The target is the stress responsive alpha/beta barrel protein from Actinomycetes, possibly one domain of it.

Target sequence: MISHLAVFRWHDDVDPADVERLCAALATLPAQIPELASYRFGPDLGLRAGNADFGVLAQLPDAAAVATYLDHPAHQDVVRTFTSVMVAQRATVQFVSG

Starting antibody Fv, numbered sequentially along each chain: VH: QVQLVQSGAEVKKPGSSVKVSCKASGGSSTDAPVSWVRQAPGQGLEWMGWIKILIESTNYAQKFQGRVIITADESSNTAYMELNSLKSEDTAVYYCAKNLIRYLDNPNLSEKIPMAIWGQGTMVTVSS VL: DIVLTQTPLSLPVSLGDQASISCRSSQSVLNKNGEYNLHWYLQKPGQSPKLLIYKASNRASGVPDRFSGSGSGTDFTLKISRVEAEDLGVYFCSQSGKGGRTTFGAGTKLELK

The predicted pose of the binder on its target:
Amino acid sequence: MISHLAVFRWHDDVDPADVERLCAALATLPAQIPELASYRFGPDLGLRAGNADFGVLAQLPDAAAVATYLDHPAHQDVVRTFTSVMVAQRATVQFVSG
Amino acid sequence: QVQLVQSGAEVKKPGSSVKVSCKASGGSSTDAPVSWVRQAPGQGLEWMGWIKILIESTNYAQKFQGRVIITADESSNTAYMELNSLKSEDTAVYYCAKNLIRYLDNPNLSEKIPMAIWGQGTMVTVSS
Amino acid sequence: DIVLTQTPLSLPVSLGDQASISCRSSQSVLNKNGEYNLHWYLQKPGQSPKLLIYKASNRASGVPDRFSGSGSGTDFTLKISRVEAEDLGVYFCSQSGKGGRTTFGAGTKLELK
């Protein structure tokens, strides 16, 4: 099992309504991408200063499934509509998890 | 290079409405917000609001809330600003301006450069 | 809304002078990424505004290095090391607050003595 973790910091012009719409769009992806074993996401809780703004955690069975998720038309549409205009800083990592 | 070309000058009567267009060429208008800014003769700059076209989100300055409607047509790369219930005080040059998103050497980083590209301005005259 | 106060409102100069324009904000313009959302524009007569400096100190593309921006907190300065004729016009500071809500200073007219 592979975890794909993405962590975002927003541009200043991003507001809570934008984040809410992103969440609604992300919520549609598990039904469209059956390779997703688990899909969790949401805004940072603000528990510590210096935290990023948003996290996405996807769990997939193997590296081929990771590529399928990242290149999937539904995922790319979310990226084009939201994250490409919202994200100032992005960090991603894929690691073995079990 | 993105260029913003606005519709031509208009003369309006008080109580009417005006709709100014702002067409982007040489690139996309949808990748960053488009703002509307006006300038009355001999006066400073006044931000009216902006639109995030793909997200379908707008934000208006309090002074114009209820009178301004900012819209866009993604397929034509055109943003619009409509100002209703015109008064003589609304006589001004109306500008559109676009932020740019610049991706740094590290593709995980971008910066938004505020109102980096401006249209040529549209004179709107409100007189009886 | 954040109020920006520019001083002076008029700045007479001779060509070759150093010029300094101040912008004070009614509250901090520091964002959570450590950037100051304070920007500078020049409007020459009959033209649209042109971005000079963004986020306090970054020169926009094509802006000569005789322009520099500095400041922190609520106090910001635009400097021109040697004024040239093409630098004449009205300088506006602006801020882009939370959600991109923008305000402008009243402007500083840079003009020949």
């Amino acid at each position: 099992m592979i975890s794909h973790l993405a962590v975002f910091r927003w541009h200043d012009d991003v507001d809570p309504a934008d984040v809410e719409r992103l969440c609604a769009a992300l919520a549609t992806l598990p039904a469209q991408i059956p390779e997703l074993a688990s899909y969790r996401f949401g805004p940072d809780l603000g528990l510590r200063a210096g935290n990023a703004d948003f996290g996405v955690l996807a769990q997939l069975p193997d590296a081929a499934a990771v590529a399928t998720y990242l290149d999937h038309p539904a995922h790319q549409d979310v990226v084009r509509t939201f994250t490409s205009v919202m994200v100032a800083q992005r960090a991603t990592v894929q690691f073995v998890s079990g | 290079q993105v260029q913003l070309v606005q519709s031509g000058a208009e003369v309006k009567k008080p109580g009417s409405s005006v709709k100014v267009s702002c067409k982007a060429s040489g690139g996309s208008s949808t990748d960053a917000p488009v703002s509307w800014v006006r300038q009355a003769p001999g006066q400073g700059l006044e931000w009216m609001g902006w639109i995030k076209i793909l997200i379908e989100s707008t934000n208006y300055a309090q002074k114009f809330q209820g009178r301004v409607i900012i819209t866009a047509d993604e397929s034509s790369n055109t943003a619009y600003m409509e100002l209703n219930s015109l008064k003589s005080e609304d006589t001004a040059v109306y500008y559109c301006a676009k932020n740019l998103i610049r991706y740094l050497d590290n593709p995980n980083l971008s910066e938004k450069i505020p109102m980096a590209i401006w249209g040529q301005g549209t004179m709107v005259t409100v007189s009886s | 809304d954040i109020v920006l106060t520019q001083t002076p409102l008029s700045l007479p100069v001779s060509l070759g002078d150093q010029a300094s324009i101040s912008c004070r904000s009614s509250q901090s313009v520091l964002n959570k990424n450590g950037e100051y959302n304070l920007h500078w524009y020049l409007q020459k007569p009959g033209q649209s505004p042109k971005l000079l400096i963004y986020k306090a100190s970054n020169r926009a593309s094509g802006v000569p290095d005789r322009f520099s921006g500095s400041g922190s907190g609520t106090d910001f300065t635009l400097k021109i090391s040697r004024v040239e004729a093409e630098d004449l016009g009205v300088y506006f500071c602006s801020q882009s607050g939370k959600g991109g809500r923008t305000t402008f200073g009243a402007g500083t007219k840079l003009e020949l003595k």

All structures and effects on binding described here come from computation, not from experiment.

The first candidate combines heavy-chain Y103Q, L109W and K112R with light-chain G99L, and its predicted binding is weaker. Heavy-chain R112 keeps the salt bridge to target D13, W109 still rests against target Q89, and light-chain L99 adds contact with target D15. Heavy-chain Q103, however, loses the tyrosine's hydrogen bond to the target S84 backbone, a plausible but unisolated cause.

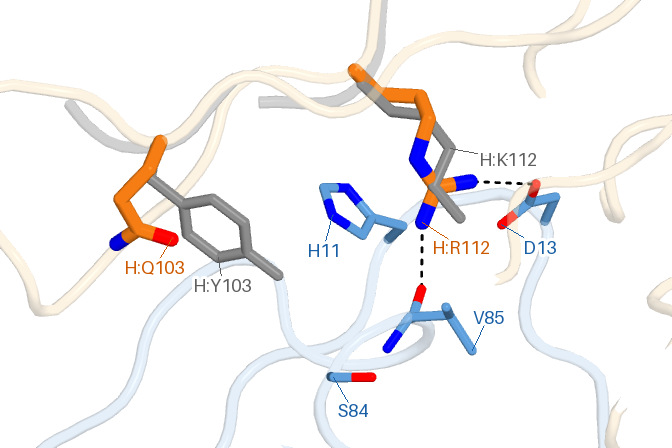
Heavy-chain K112R and Y103Q near target H11, D13, S84 and V85, with old side chains gray, new ones orange and target residues blue. In every panel, a dashed line is a polar contact in that particular model; the text goes by what most predictions agree on, which may be fewer bonds.

Heavy-chain I55A, in CDR-H2, is predicted to be neutral. The isoleucine lies against target D18 and F82 and hydrogen-bonds through its backbone to target R21, whereas alanine only grazes target T81 and F82. Neighbouring heavy-chain L54 gains contact with target R80. Bulk at position 55 appears dispensable, but the parent sequence is kept.

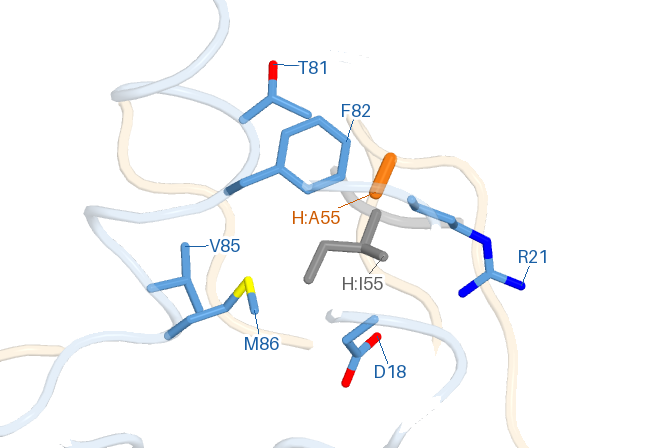
Heavy-chain I55A with target D18, R21, T81 and F82.

With heavy-chain D31N, L54F, E56A and N108L, predicted binding is essentially unchanged. Heavy-chain N31 gains hydrogen bonds to the backbone of target R80 and T81, and F54 lies against both residues. In CDR-H3, L108 gives up the side-chain hydrogen bond to target R90 but preserves the backbone pairing. Gains and losses may cancel, and none of the changes is retained.

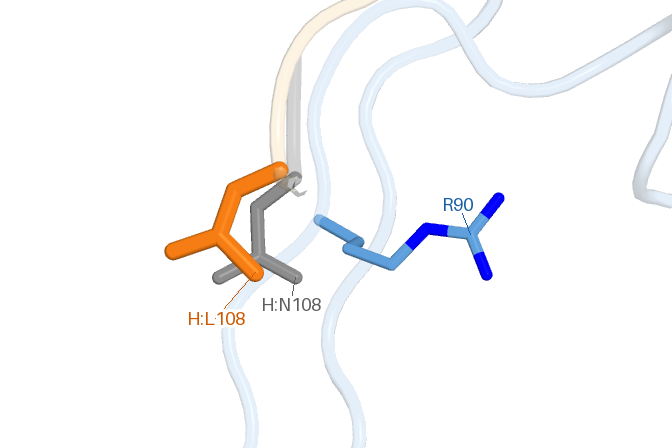
Heavy-chain N108L beside target R90.

Heavy-chain I55A and S57R, together with light-chain G97D, are predicted to boost binding. In CDR-H2, S57 offers a hydrogen bond to target D18, whereas the longer, positively charged arginine forms salt bridges with both D15 and D18, despite the nearby target R21. Because I55A alone is predicted to be neutral and light-chain D97 makes no stable contact, the arginine is the likeliest contributor, although it is not isolated. This candidate becomes the parent sequence.

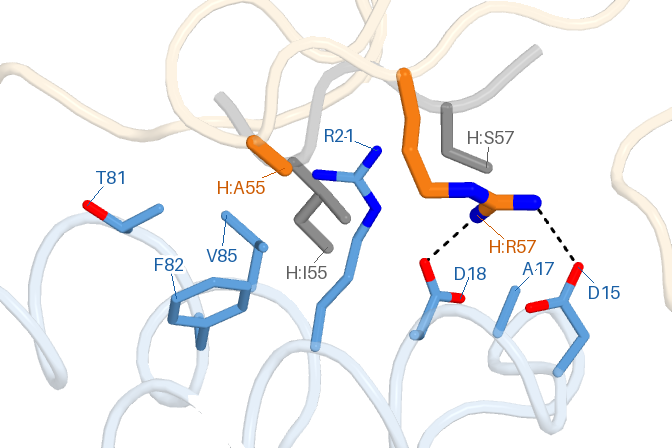
Heavy-chain I55A and S57R with target D15, D18, R21 and F82.

The modelled interaction gets stronger with heavy-chain P33K, P107G and N108D plus light-chain K32R. Heavy-chain D108 keeps the backbone pairing with target R90 and replaces a neutral hydrogen bond with a salt bridge, a good chemical match for that arginine. Heavy-chain K33 and G107 have only marginal contacts. Light-chain R32 trades links to target W10 and D53 for a hydrogen bond to the H11 backbone. The new salt bridge may explain the gain, but the changes are not separated, and all four are carried forward.

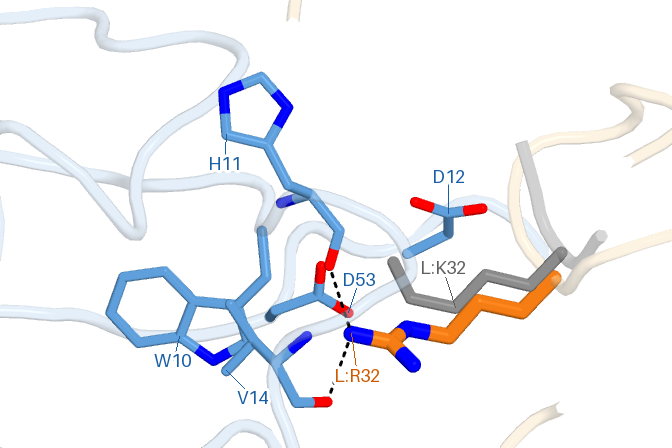
Light-chain K32R among target W10, H11, D12 and D53.

A candidate carrying heavy-chain D31N, L54F, Y103H and K112R ranks far lower. Heavy-chain R112 reproduces the lysine's contacts, but H103 loses the hydrogen bond to target S84, and F54 moves from target T81 to R21 and F82. The antibody settles differently, breaking the salt bridges from heavy-chain R57 to target D18 and from heavy-chain E74 to target R80. The cost may lie in this wider rearrangement.

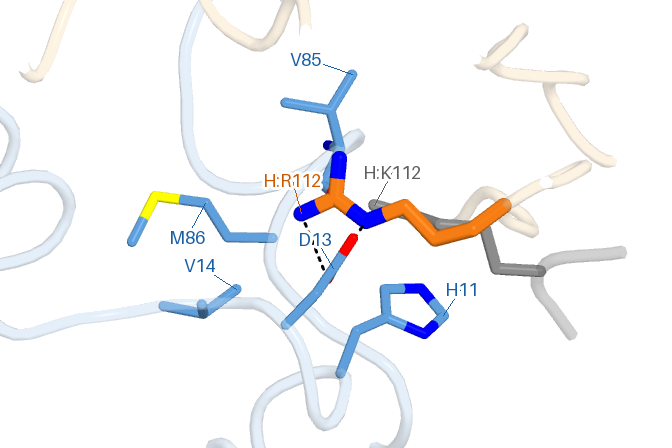
Heavy-chain K112R with target H11, D13 and V85.

Heavy-chain D108W and L109I with light-chain R32Y are predicted to diminish binding sharply. Tryptophan spreads over target V79, T83, S84, V87 and R90, but forfeits both the salt bridge and the backbone pairing with R90. Heavy-chain I109 leaves target Q89 for H11, S84 and V85 as the binding geometry changes, and light-chain Y32 loses the bond to target H11. Broader nonpolar contact apparently cannot replace the original alignment of CDR-H3.

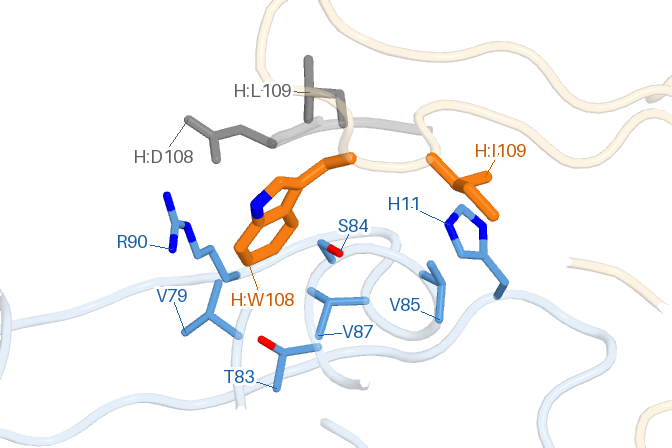
Heavy-chain D108W and L109I with target H11, S84, V85, V87 and R90, the old binder superimposed on the new pose.

For heavy-chain K52Y and G107E with light-chain N31G and N37K, predicted binding is much weaker. Heavy-chain Y52 still touches target D18, but lacks the lysine's salt bridge to it and its hydrogen bond to the target D13 backbone. Heavy-chain E107 finds no partner. Light-chain G31 loses a hydrogen bond to target D12, while K37 gains a salt bridge there. That gain does not compensate, and removing a positive charge from an acidic patch is one likely cost.

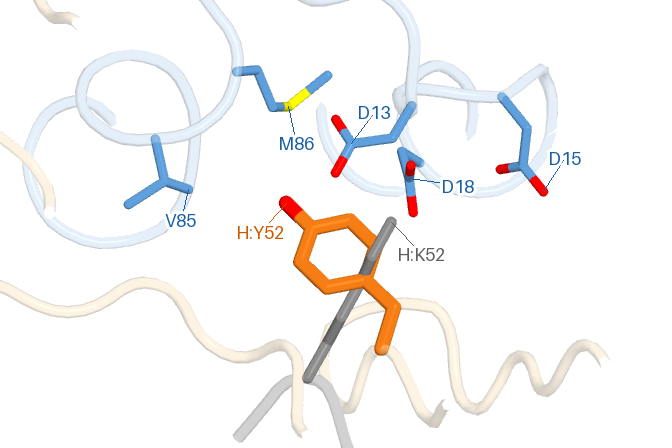
Heavy-chain K52Y near target D13, D15 and D18.

On its own, heavy-chain I101P is predicted to be strongly deleterious. The isoleucine's hydrophobic contact with target V85 disappears, as do hydrogen bonds from heavy-chain Y103 to target S84 and from heavy-chain N106 to target R90. Proline restricts the backbone and lacks an amide hydrogen, so it may distort CDR-H3 as well as removing a contact.

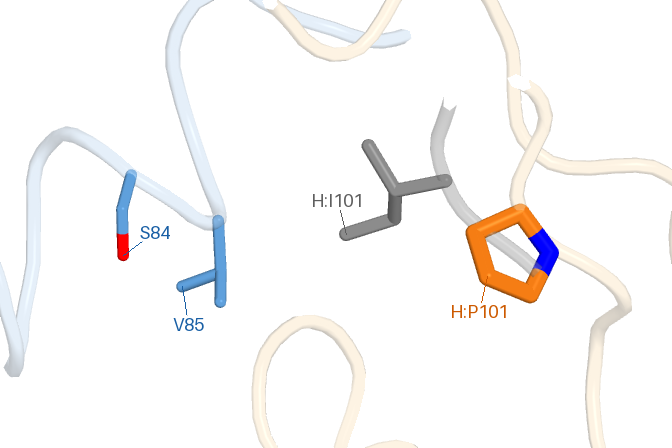
Heavy-chain I101P beside target S84 and V85.

The single change heavy-chain S110M ranks far lower than the parent sequence. The serine hydroxyl hydrogen-bonds to target H11 and the V87 backbone. Methionine keeps the backbone pairing with target A88 and touches V87, but makes neither hydroxyl bond. Heavy-chain I101 and Y103 also lose their hold on target V85 and S84, suggesting that a small polar residue here helps seat the whole loop.

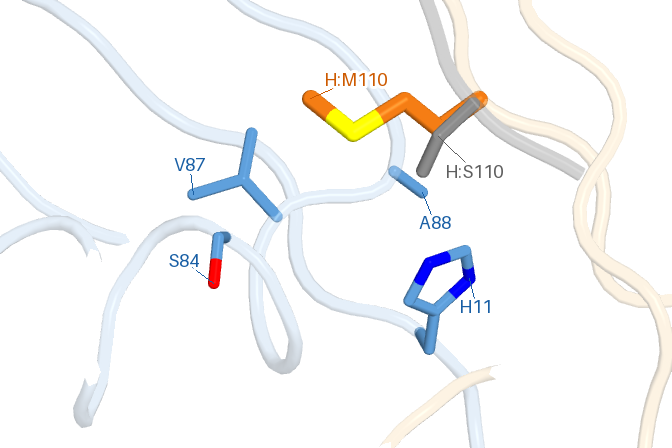
Heavy-chain S110M with target H11, S84, V87 and A88.

When heavy-chain E56L, R57D and S110R are combined with light-chain R32K, the modelled interaction gets much weaker. Heavy-chain D57 gains a salt bridge to target R21 but faces the like charges of D15 and D18, and L56 makes no lasting contact. Heavy-chain R110 loses the serine's side-chain bonds and brings positive charge near target R90. Light-chain K32 regains the salt bridge to target D53, which evidently does not offset these probable penalties.

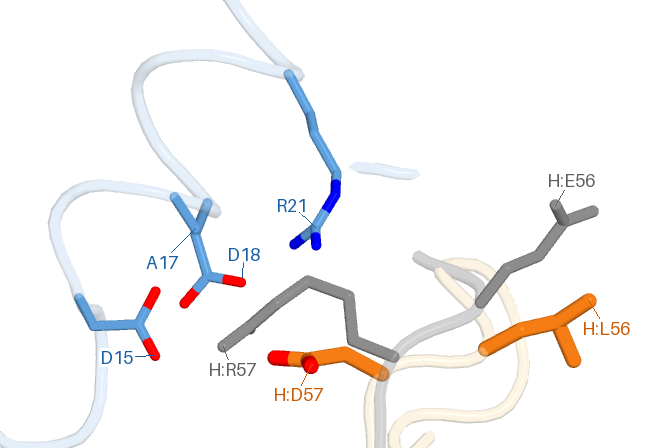
Heavy-chain R57D and E56L with target D15, A17, D18 and R21.

Heavy-chain K52G, R57A, Y103F and S110F together are predicted to diminish binding greatly. The first two remove the CDR-H2 salt bridges to target D15 and D18. The phenylalanines remove hydroxyls that bond to target S84, H11 and V87, and heavy-chain F110 also loses the pairing with target A88 as the antibody repositions. With so many polar links gone, no single change can be blamed.

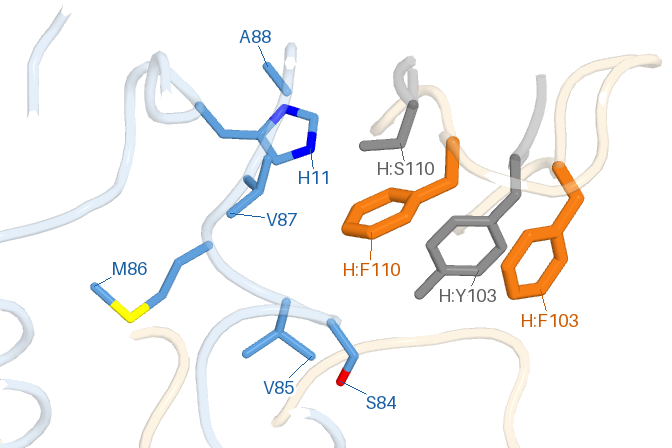
Heavy-chain S110F and Y103F with target H11, S84, V87 and A88.

Heavy-chain L109R alone is predicted to be beneficial. Like leucine, the arginine lies against target Q89, and it forms no new salt bridge. Elsewhere, heavy-chain D31 gains contact with target V85, while heavy-chain N106 loses its bond to target R90. These contacts do not clearly explain the improvement. The change joins the parent sequence.

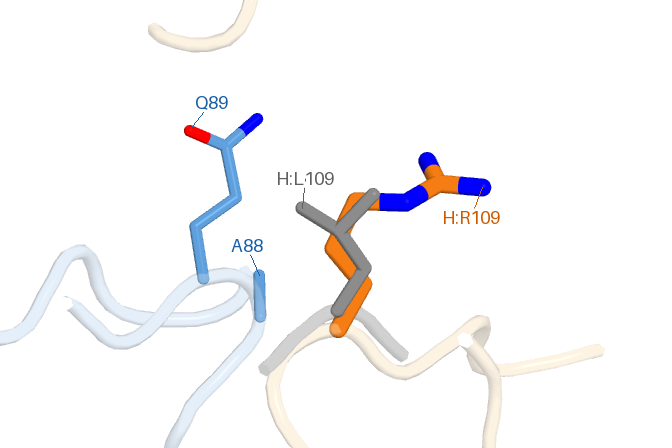
Heavy-chain L109R beside target A88 and Q89.

Predicted binding is far weaker with heavy-chain D31M, Y103E and E111Y. Heavy-chain M31 removes a charge clash with target D13 but also the contact with V85, and Y111 remains peripheral to target H11. Heavy-chain E103 loses both the hydrogen bond and the close contact with target S84, again suggesting that tyrosine suits this position.

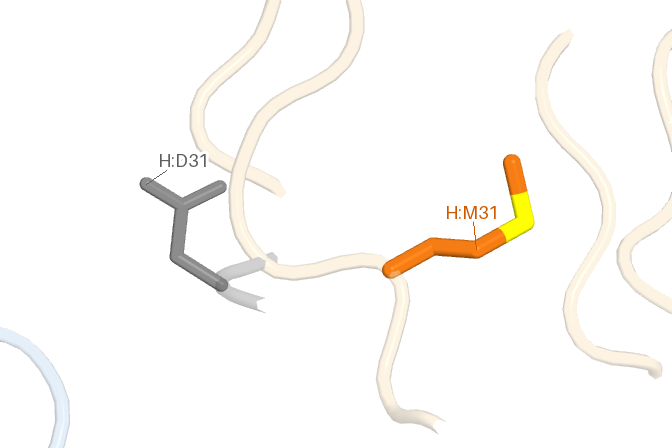
Heavy-chain D31M, with the old binder superimposed on the new pose and no target residue near enough to be drawn.

Heavy-chain T30G, I101H and S110Y with light-chain N33F rank much lower. Heavy-chain G30 stays marginal and H101 still meets target V85. Heavy-chain Y110 loses the serine's bonds to target H11 and V87, its hydroxyl presumably reaching too far to substitute. Light-chain F33 exchanges a hydrogen bond to the target W10 backbone for contact with R9, A88 and Q89. The result fits the other bulky replacements at heavy-chain position 110, without isolating this one.

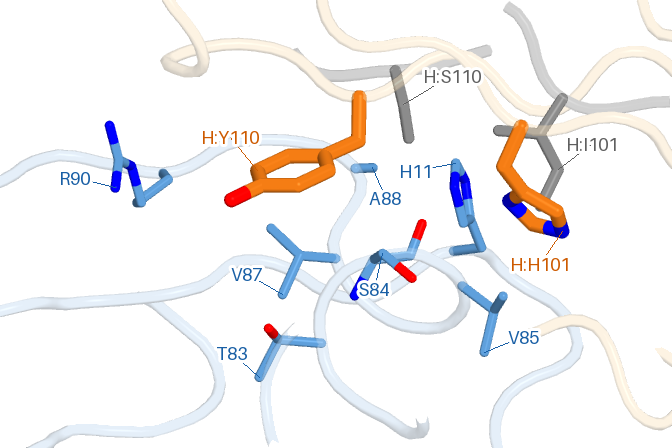
Heavy-chain S110Y and I101H with target H11, S84, V85, V87 and A88.

The combination of heavy-chain A32P with light-chain N33Y and G100F is predicted to be neutral. Heavy-chain P32 reaches target V85, light-chain Y33 keeps the bond to target W10 while touching R9, and light-chain F100 covers target D13 to D15. Meanwhile, light-chain D97 approaches the like-charged target D12 and light-chain R32 loses its bond to target H11, perhaps cancelling the added contact. The parent sequence stands.

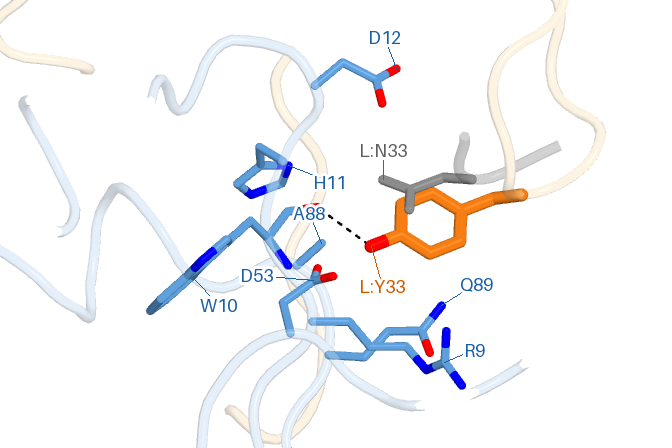
Light-chain N33Y near target R9, W10, H11 and Q89.

With heavy-chain D31A, R57G and Y103F, the modelled interaction gets weaker. Heavy-chain A31 loses contact with target V85, and G57 gives up both the salt bridge to target D15 and the contact with A17. Heavy-chain F103 still touches target S84 but cannot hydrogen-bond to it. The polar losses are plausible causes, though their shares are unknown.

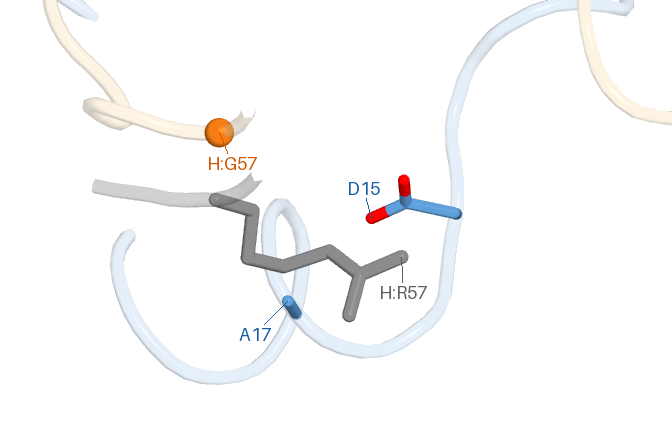
Heavy-chain R57G beside target D15 and A17.

The best design is therefore the parent sequence that L109R completes, and its predicted binding is far stronger than that of the starting Fv. It carries heavy-chain P33K, I55A, S57R, P107G, N108D and L109R, with light-chain K32R and G97D.

Final sequence: VH: QVQLVQSGAEVKKPGSSVKVSCKASGGSSTDAKVSWVRQAPGQGLEWMGWIKILAERTNYAQKFQGRVIITADESSNTAYMELNSLKSEDTAVYYCAKNLIRYLDNGDRSEKIPMAIWGQGTMVTVSS VL: DIVLTQTPLSLPVSLGDQASISCRSSQSVLNRNGEYNLHWYLQKPGQSPKLLIYKASNRASGVPDRFSGSGSGTDFTLKISRVEAEDLGVYFCSQSDKGGRTTFGAGTKLELK

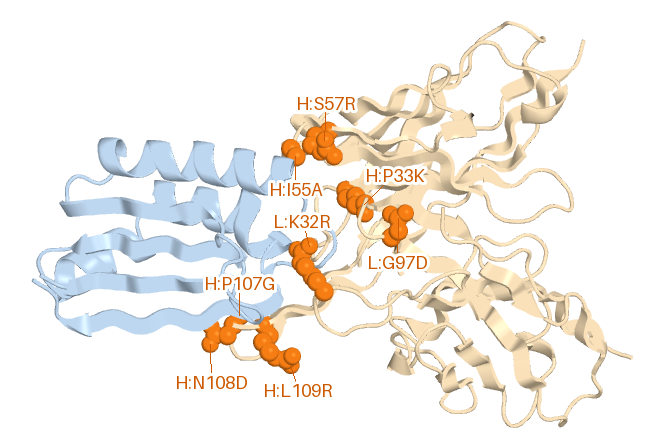
The final complex, with the target pale blue, the binder pale orange and side chains that differ from the start shown as orange spheres.

The predictions favor a binder that complements the target's charges and satisfies its exposed backbone. Target D13, D15 and D18 are best met by positive side chains, here heavy-chain K112, K52 and R57, while target R90 pairs with the acidic heavy-chain D108. Light-chain N31, R32, N33 and N37 supply a polar surface along target W10 to D12.

In CDR-H3, the predictions favor hydrophobic isoleucine at 101 against target V85, tyrosine at 103 bonding to S84, arginine at 109 against Q89, and a small serine at 110 bonding to H11 and V87, with backbone pairing to A88 and R90 intact. The clearest changes to avoid, each tested alone, are proline at 101 and methionine at 110. Combined changes also argue against other large residues at 110, replacing heavy-chain Y103, and removing or reversing the positive charges of CDR-H2. Extra bulk that sacrifices these interactions brings no predicted benefit.